# Mutating a minibinder against a Chloroflexota virulence factor domain-containing protein

Target sequence: MAKYRIMYWKHIPQSFTVEGDGRKVKKELSQKIQNKIDAYAMAIGATSTSDYAKEYKRGDWIERDGSPEEVADALLAELEVEFAKIEIPKRDKEAV

Starting minibinder sequence: SRRTRRQIIAVSEKIIIQLGNPSRPAKKLFAFIVLELRGGGRPADIHTILDAFIDIAAEDSGGDPKVERLLDELKRLKPALQ

This is the structural model for those sequences.
């Protein structure tokens, strides 16, 4: 049994920590995901240093069966697949 | 003041060095700290960046007491920012 906690920028995961068996495993998502975060920030106008910085959010601890290494490998693969599909908004449609 | 701004940059840099392998967010936030403090950025904006940096660097540290002491120093300097 392990537990993990994801670090997000807004709703997009960028890294996570897995704890279990007295060990910690930390993973960062790929540069492709980091590039998507930056593109998303530009698209929604969250580009000033403080506007960007305030969107880092830490999720809750979540339990998951497996060793910390098994959980880390599985979680990384799942998040990379899911968030590689993120669409970058062109602009806000508020005025429609 | 300029003195407090230089102290914040110096302590933040010591944190990055002591971490050894800081996370991408920690490195990005350190760059923002330097940019804003050298560029005359507003204290409220810099506080936002520092809060994020302190939180992320604390997790990156894994409880390293040298980093924790530097983070405490940074927390003390934050409200002194003019």
């Amino acid at each position: 049994m392990a537990k993990y906690r994801i670090m997000y920028w807004k709703h997009i995961p960028q890294s996570f920590t897995v704890e279990g068996d007295g060990r910690k495993v930390k993973k960062e998502l790929s540069q492709k995901i980091q590039n998507k975060i930056d593109a998303y920030a530009m698209a929604i106008g969250a580009t000033s240093t403080s506007d960007y910085a305030k969107e880092y959010k830490r999720g809750d601890w979540i339990e998951r069966d497996g060793s910390p290494e098994e959980v880390a490998d599985a979680l990384l693969a799942e998040l990379e697949v899911e968030f590689a599909k993120i669409e970058i908004p062109k602009r806000d449609k508020e005025a429609v | 003041s300029r003195r407090t701004r230089r102290q914040i940059i110096a302590v933040s840099e010591k944190i990055i060095i002591q971490l050894g392998n800081p996370s991408r967010p920690a490195k990005k936030l350190f760059a923002f700290i330097v940019l804003e403090l050298r560029g005359g950025g507003r204290p409220a904006d810099i506080h936002t960046i520092l809060d994020a940096f302190i939180d992320i660097a604390a997790e990156d540290s894994g409880g390293d007491p040298k980093v924790e002491r530097l983070l405490d120093e940074l927390k003390r300097l934050k409200p002194a920012l003019q």

The target is a virulence factor domain-containing protein from Chloroflexota, possibly a single domain of it. The site includes helical residues Asp38, Thr49, Ser50, Tyr52 and Ala53, and strand residues Met7, Gln14, Lys26, Glu28, Tyr56 and Arg58. The 82-residue binder meets it mainly through its second and third helices.

All structures and outcomes here are computed rather than measured. Each variant is compared with the reference, the best design so far, which is initially the starting sequence.

## F32H

Problem: Is the F32H variant worth synthesizing for tighter binding?

Solution: No, it is predicted to bind far worse. Phe32, on the binder's second helix, rests against target Thr49 and Tyr52. Histidine keeps only Thr49, suggesting that a smaller, more polar ring covers this patch poorly.

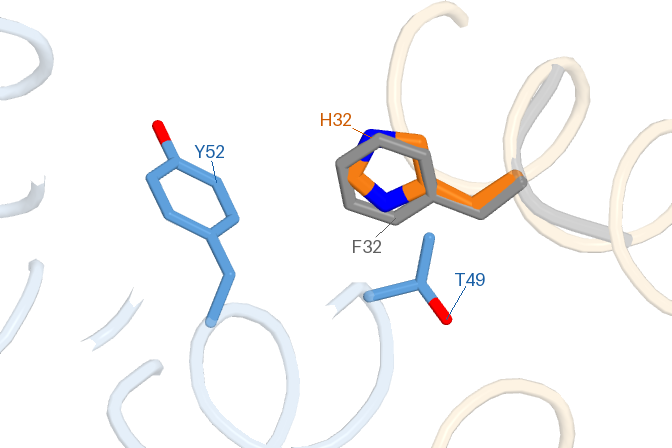
F32H beside target Thr49 and Tyr52, with the old side chain gray, the new one orange and target residues blue. Dashes in these pictures mark polar contacts in a single prediction; some don't hold up in repeat predictions, and the text doesn't count them.

## R24P

Problem: Could R24P boost affinity for the target?

Solution: No, predicted binding falls. Arg24, on the binder's second helix, forms a salt bridge and a backbone hydrogen bond with target Glu28, and hydrogen-bonds to the backbone of target Leu29. Proline only grazes Glu28. Its lack of charge and hydrogen-bond donors probably explains the loss.

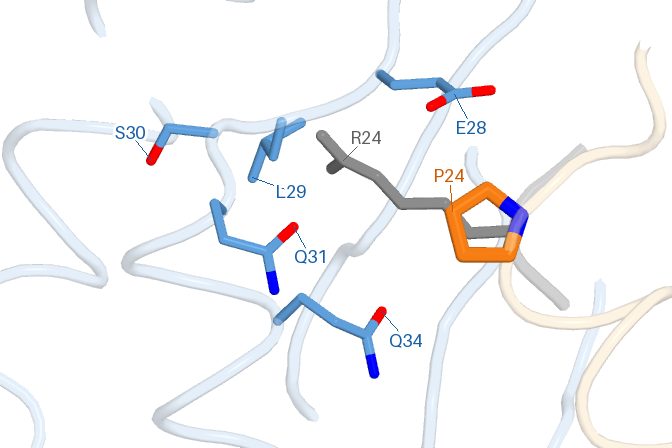
R24P with target Glu28, Leu29, Ser30, Gln31 and Gln34.

## I49N

Problem: How would binding shift if the binder took on I49N?

Solution: It is expected to weaken. Ile49, on the binder's third helix, lies against target Thr49, Ser50 and Ala53. Asparagine touches only Thr49, adding a hydrogen bond that apparently cannot repay the lost nonpolar packing.

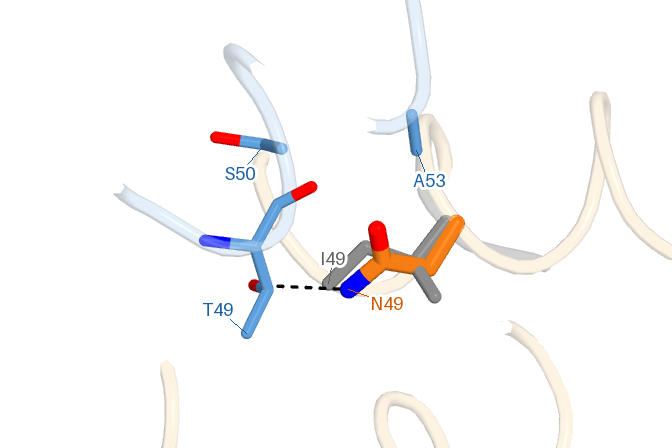
I49N with target Thr49, Ser50 and Ala53.

## E36K

Problem: Is E36K worth making if the goal is tighter binding?

Solution: No, modelled binding is far worse. Glu36, on the binder's second helix, touches target Thr49 and hydrogen-bonds to it. Lysine keeps the contact without the bond, and binder Ile56 loses target Met7. The reversed charge and missing acceptor may both contribute.

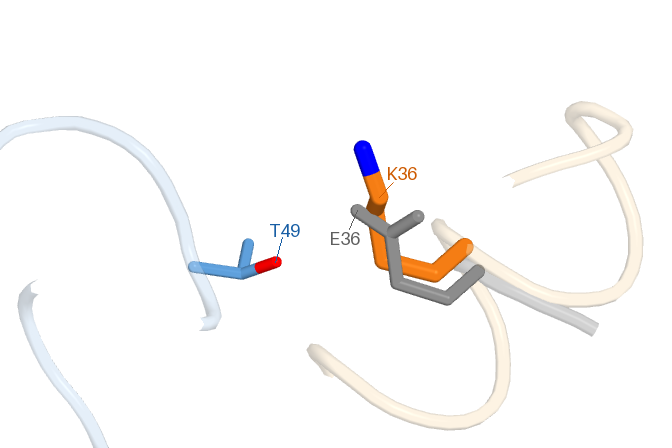
E36K beside target Thr49.

## E36H

Problem: Could E36H strengthen the binder's hold?

Solution: No, predicted binding drops sharply. Histidine preserves both the packing and the hydrogen bond with target Thr49, so the local contacts do not explain the result. Since lysine also fares badly, glutamate's negative charge may be what matters.

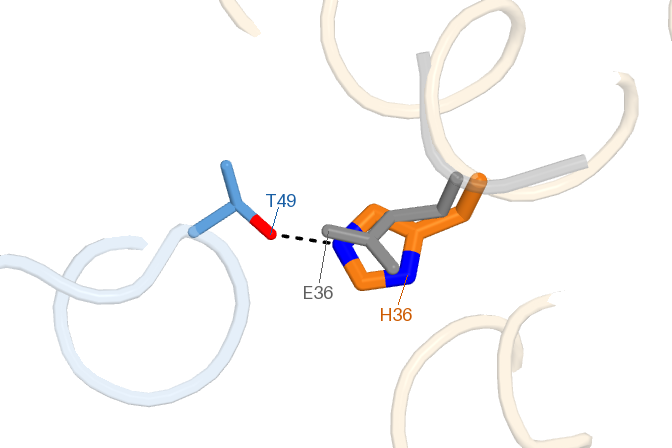
E36H beside target Thr49.

## D45N

Problem: How would binding respond to D45N?

Solution: It is predicted to stay about level, and the reference stands. Asp45, on the binder's third helix, touches target Ser50 and hydrogen-bonds to it. The similarly sized asparagine keeps only the packing, suggesting that the bond and charge contribute little.

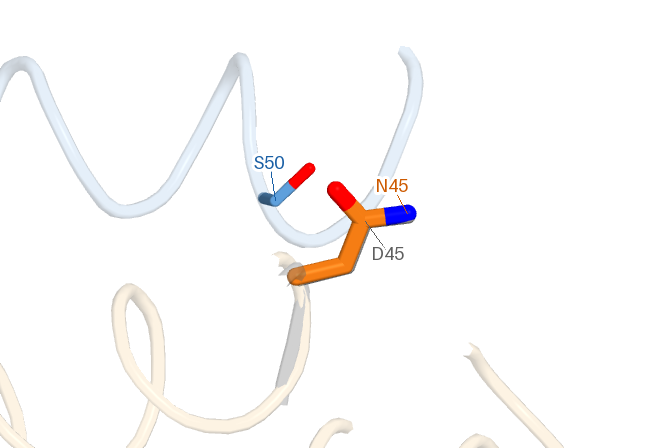
D45N beside target Ser50.

## F32L

Problem: Does F32L merit synthesis as a route to tighter binding?

Solution: No, it is expected to bind far worse. Like histidine, leucine keeps target Thr49 but loses Tyr52, and binder Lys28 also loses its hydrogen bond to that tyrosine. Hydrophobicity alone seems insufficient without phenylalanine's broad ring.

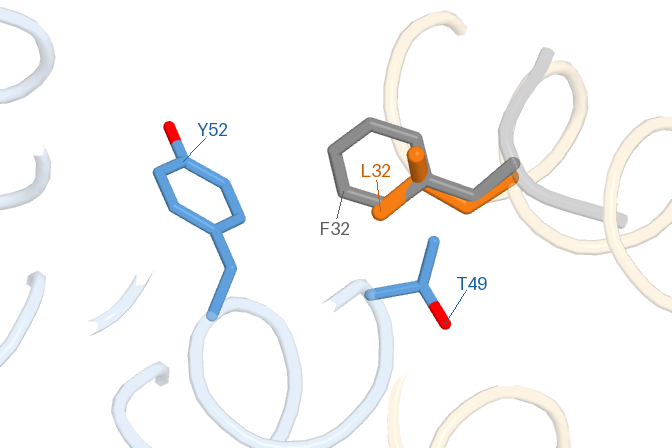
F32L with target Thr49 and Tyr52.

## I49R

Problem: Could I49R raise affinity?

Solution: No, computed binding is far worse. The variant cannot be placed reliably on the target, so its contacts are unknown. A long, charged arginine plausibly fits badly where isoleucine meets target Thr49, Ser50 and Ala53.

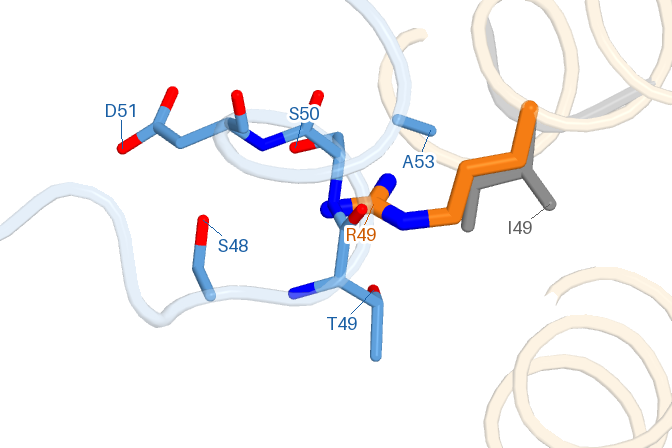
I49R laid onto the reference pose, with target Ser48, Thr49, Ser50, Asp51 and Ala53.

## D45Y

Problem: What would D45Y do to binding?

Solution: It is predicted to weaken it. Tyrosine touches target Ser50 without aspartate's hydrogen bond. Elsewhere, binder Asp60 gains a salt bridge to target Lys26, while binder Glu59 stops packing against target Arg58. Because asparagine loses the same hydrogen bond harmlessly, tyrosine's bulk is the likelier cause.

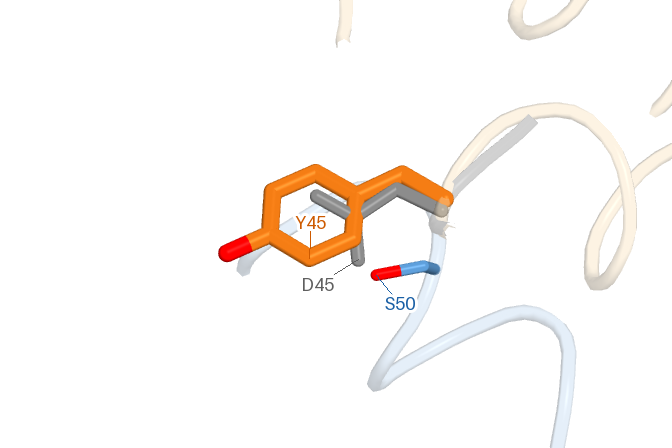
D45Y beside target Ser50.

## S23K

Problem: Is S23K worth synthesizing for a firmer hold?

Solution: No, it is modelled to bind worse. Ser23, in a binder loop, hardly reaches target Glu28, whereas lysine lies against it without forming a salt bridge. Binder Glu59 again loses its packing against target Arg58, but the contacts offer no clear explanation.

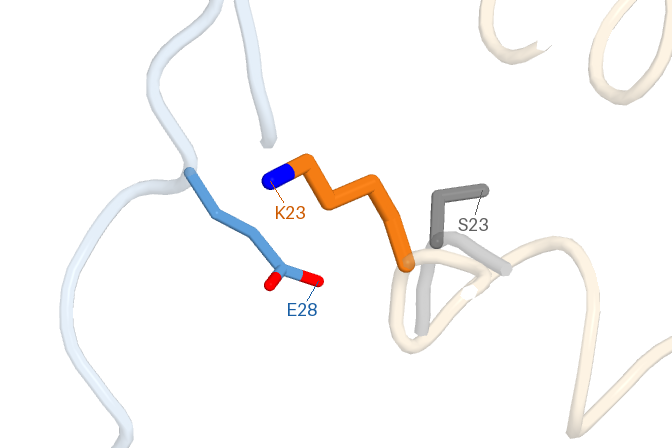
S23K beside target Glu28.

## D60E

Problem: Could D60E improve affinity?

Solution: No, predicted binding is about the same, so the mutation is not kept. Asp60, on the binder's third helix, makes a backbone hydrogen bond with target Lys26, which glutamate merely brushes. That bond appears dispensable.

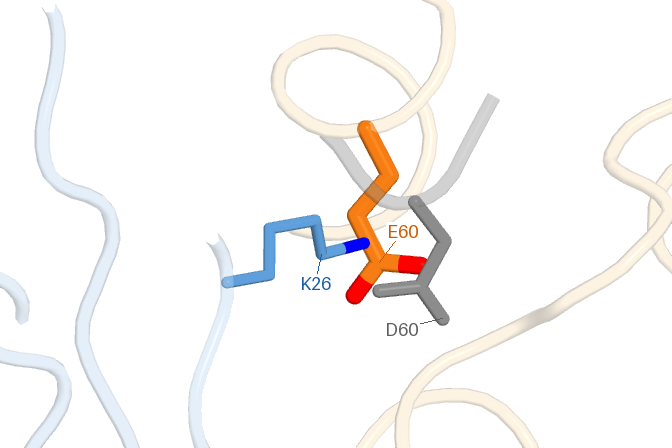
D60E beside target Lys26.

## A52E

Problem: How would binding shift with A52E?

Solution: Little change is expected, and the reference stays. Ala52, on the binder's third helix, touches target Ala53. Glutamate also reaches target Lys54 but forms no salt bridge, which may be why the extra contact brings no evident benefit.

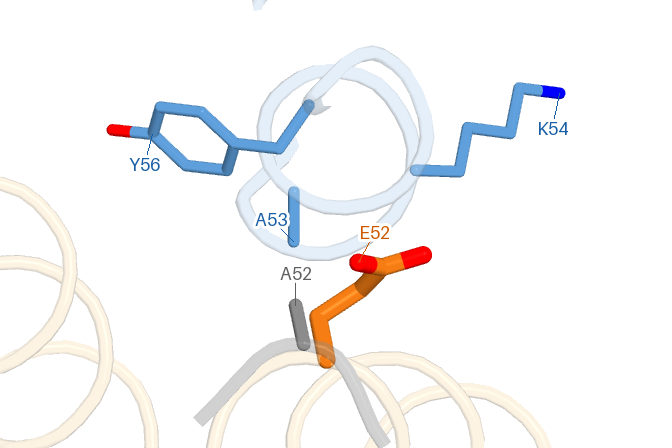
A52E with target Ala53, Lys54 and Tyr56.

## I56K

Problem: Is I56K a variant to make for tighter binding?

Solution: No, its predicted binding is far weaker. Ile56, on the binder's third helix, nestles against target Met7 and Tyr56. Lysine trades these contacts for hydrogen bonds to target Gln14 and Ser15. Placing a charge at this hydrophobic patch probably costs more than the bonds return.

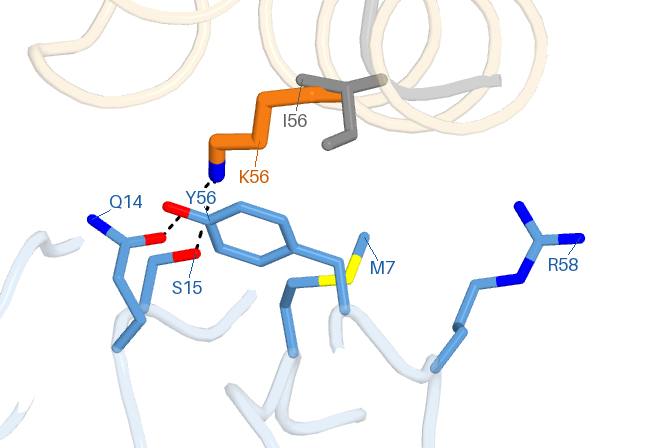
I56K with target Met7, Gln14, Ser15, Tyr56 and Arg58.

## I49W

Problem: Could I49W boost binding?

Solution: No, modelled binding falls steeply, and no dependable bound arrangement emerges. Tryptophan is hydrophobic but may be too large for isoleucine's place against target Thr49, Ser50 and Ala53. With the asparagine and arginine results, this suggests that the position needs a compact, nonpolar side chain.

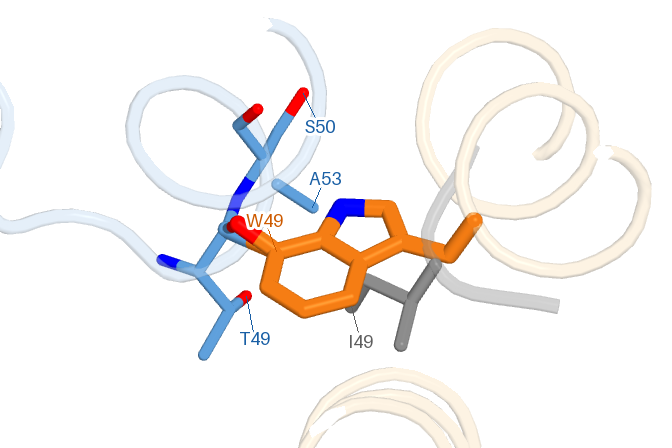
I49W laid onto the reference pose, with target Thr49, Ser50 and Ala53.

## P25A

Problem: How would binding change if the binder took on P25A?

Solution: It is predicted to strengthen, and this variant becomes the reference. On the binder's second helix, alanine touches target Gln14 and Tyr56 just as proline does. Elsewhere, binder Ser23 and Ala52 gain packing against target Glu28 and Tyr56, respectively, and binder Arg24 hydrogen-bonds to target Gln31. Binder Glu59 loses its packing and salt bridge with target Arg58. Removing proline's rigid ring may let the helix settle more comfortably.

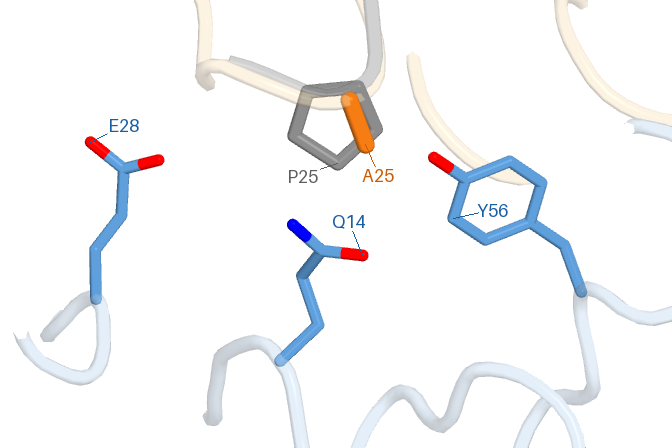
P25A with target Gln14, Glu28 and Tyr56.

## K28R

Problem: Is K28R worth adding to P25A for tighter binding?

Solution: Yes, predicted binding improves, and both mutations are carried forward. On the binder's second helix, arginine keeps lysine's salt bridge to target Asp38 and its hydrogen bond and packing with target Tyr52. Binder Arg24 swaps its hydrogen bond to target Gln31 for one to the backbone of target Ser30, and binder Ile56 loses target Met7. These contacts leave the gain unexplained, though arginine's flat guanidinium group may better suit a carboxylate beside an aromatic ring.

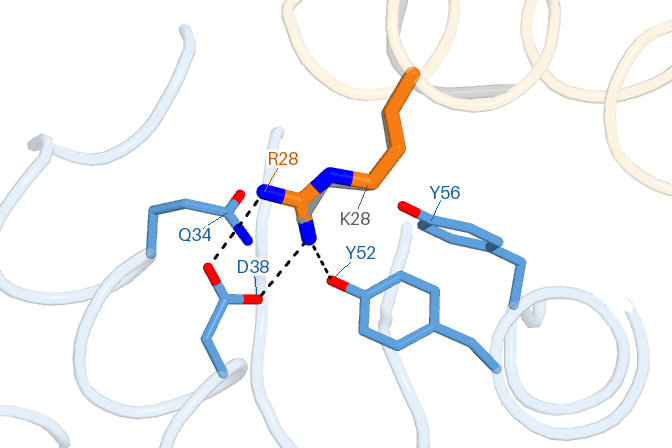
K28R with target Gln34, Asp38, Tyr52 and Tyr56.

## P25A+K28R

The best design overall is P25A+K28R. Its interface is modelled with confidence, and it is predicted to bind far better than the start.

Final sequence: SRRTRRQIIAVSEKIIIQLGNPSRAAKRLFAFIVLELRGGGRPADIHTILDAFIDIAAEDSGGDPKVERLLDELKRLKPALQ

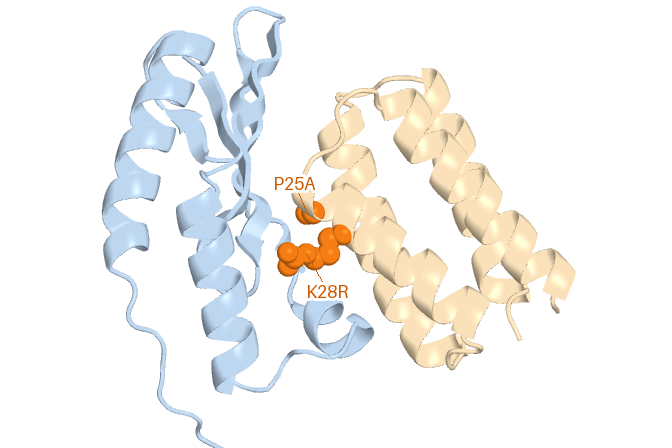
The whole final complex, with the target pale blue, the binder pale orange and the P25A+K28R side chains as orange spheres.

## What this target wants from a binder

The predictions favor a nonpolar core of well-matched shapes: binder Phe32 spanning target Thr49 and Tyr52, compact binder Ile49 against target Thr49, Ser50 and Ala53, and binder Leu29 and Ile56 against target Tyr56. Nearby on the binder, they prefer alanine to proline at position 25.

Around that core, they favor binder Arg24 reaching target Glu28 and the adjoining loop, binder Arg28 pairing with target Asp38, and acidic binder Glu36 bonding to target Thr49. D45N, A52E and D60E each appear tolerated.

On the binder, the predictions argue against smaller side chains at 32, polar or bulky ones at 49, lysine at 23 or 56, proline at 24, tyrosine at 45 and loss of the acid at 36. In these variants, new hydrogen bonds do not make up for lost hydrophobic packing.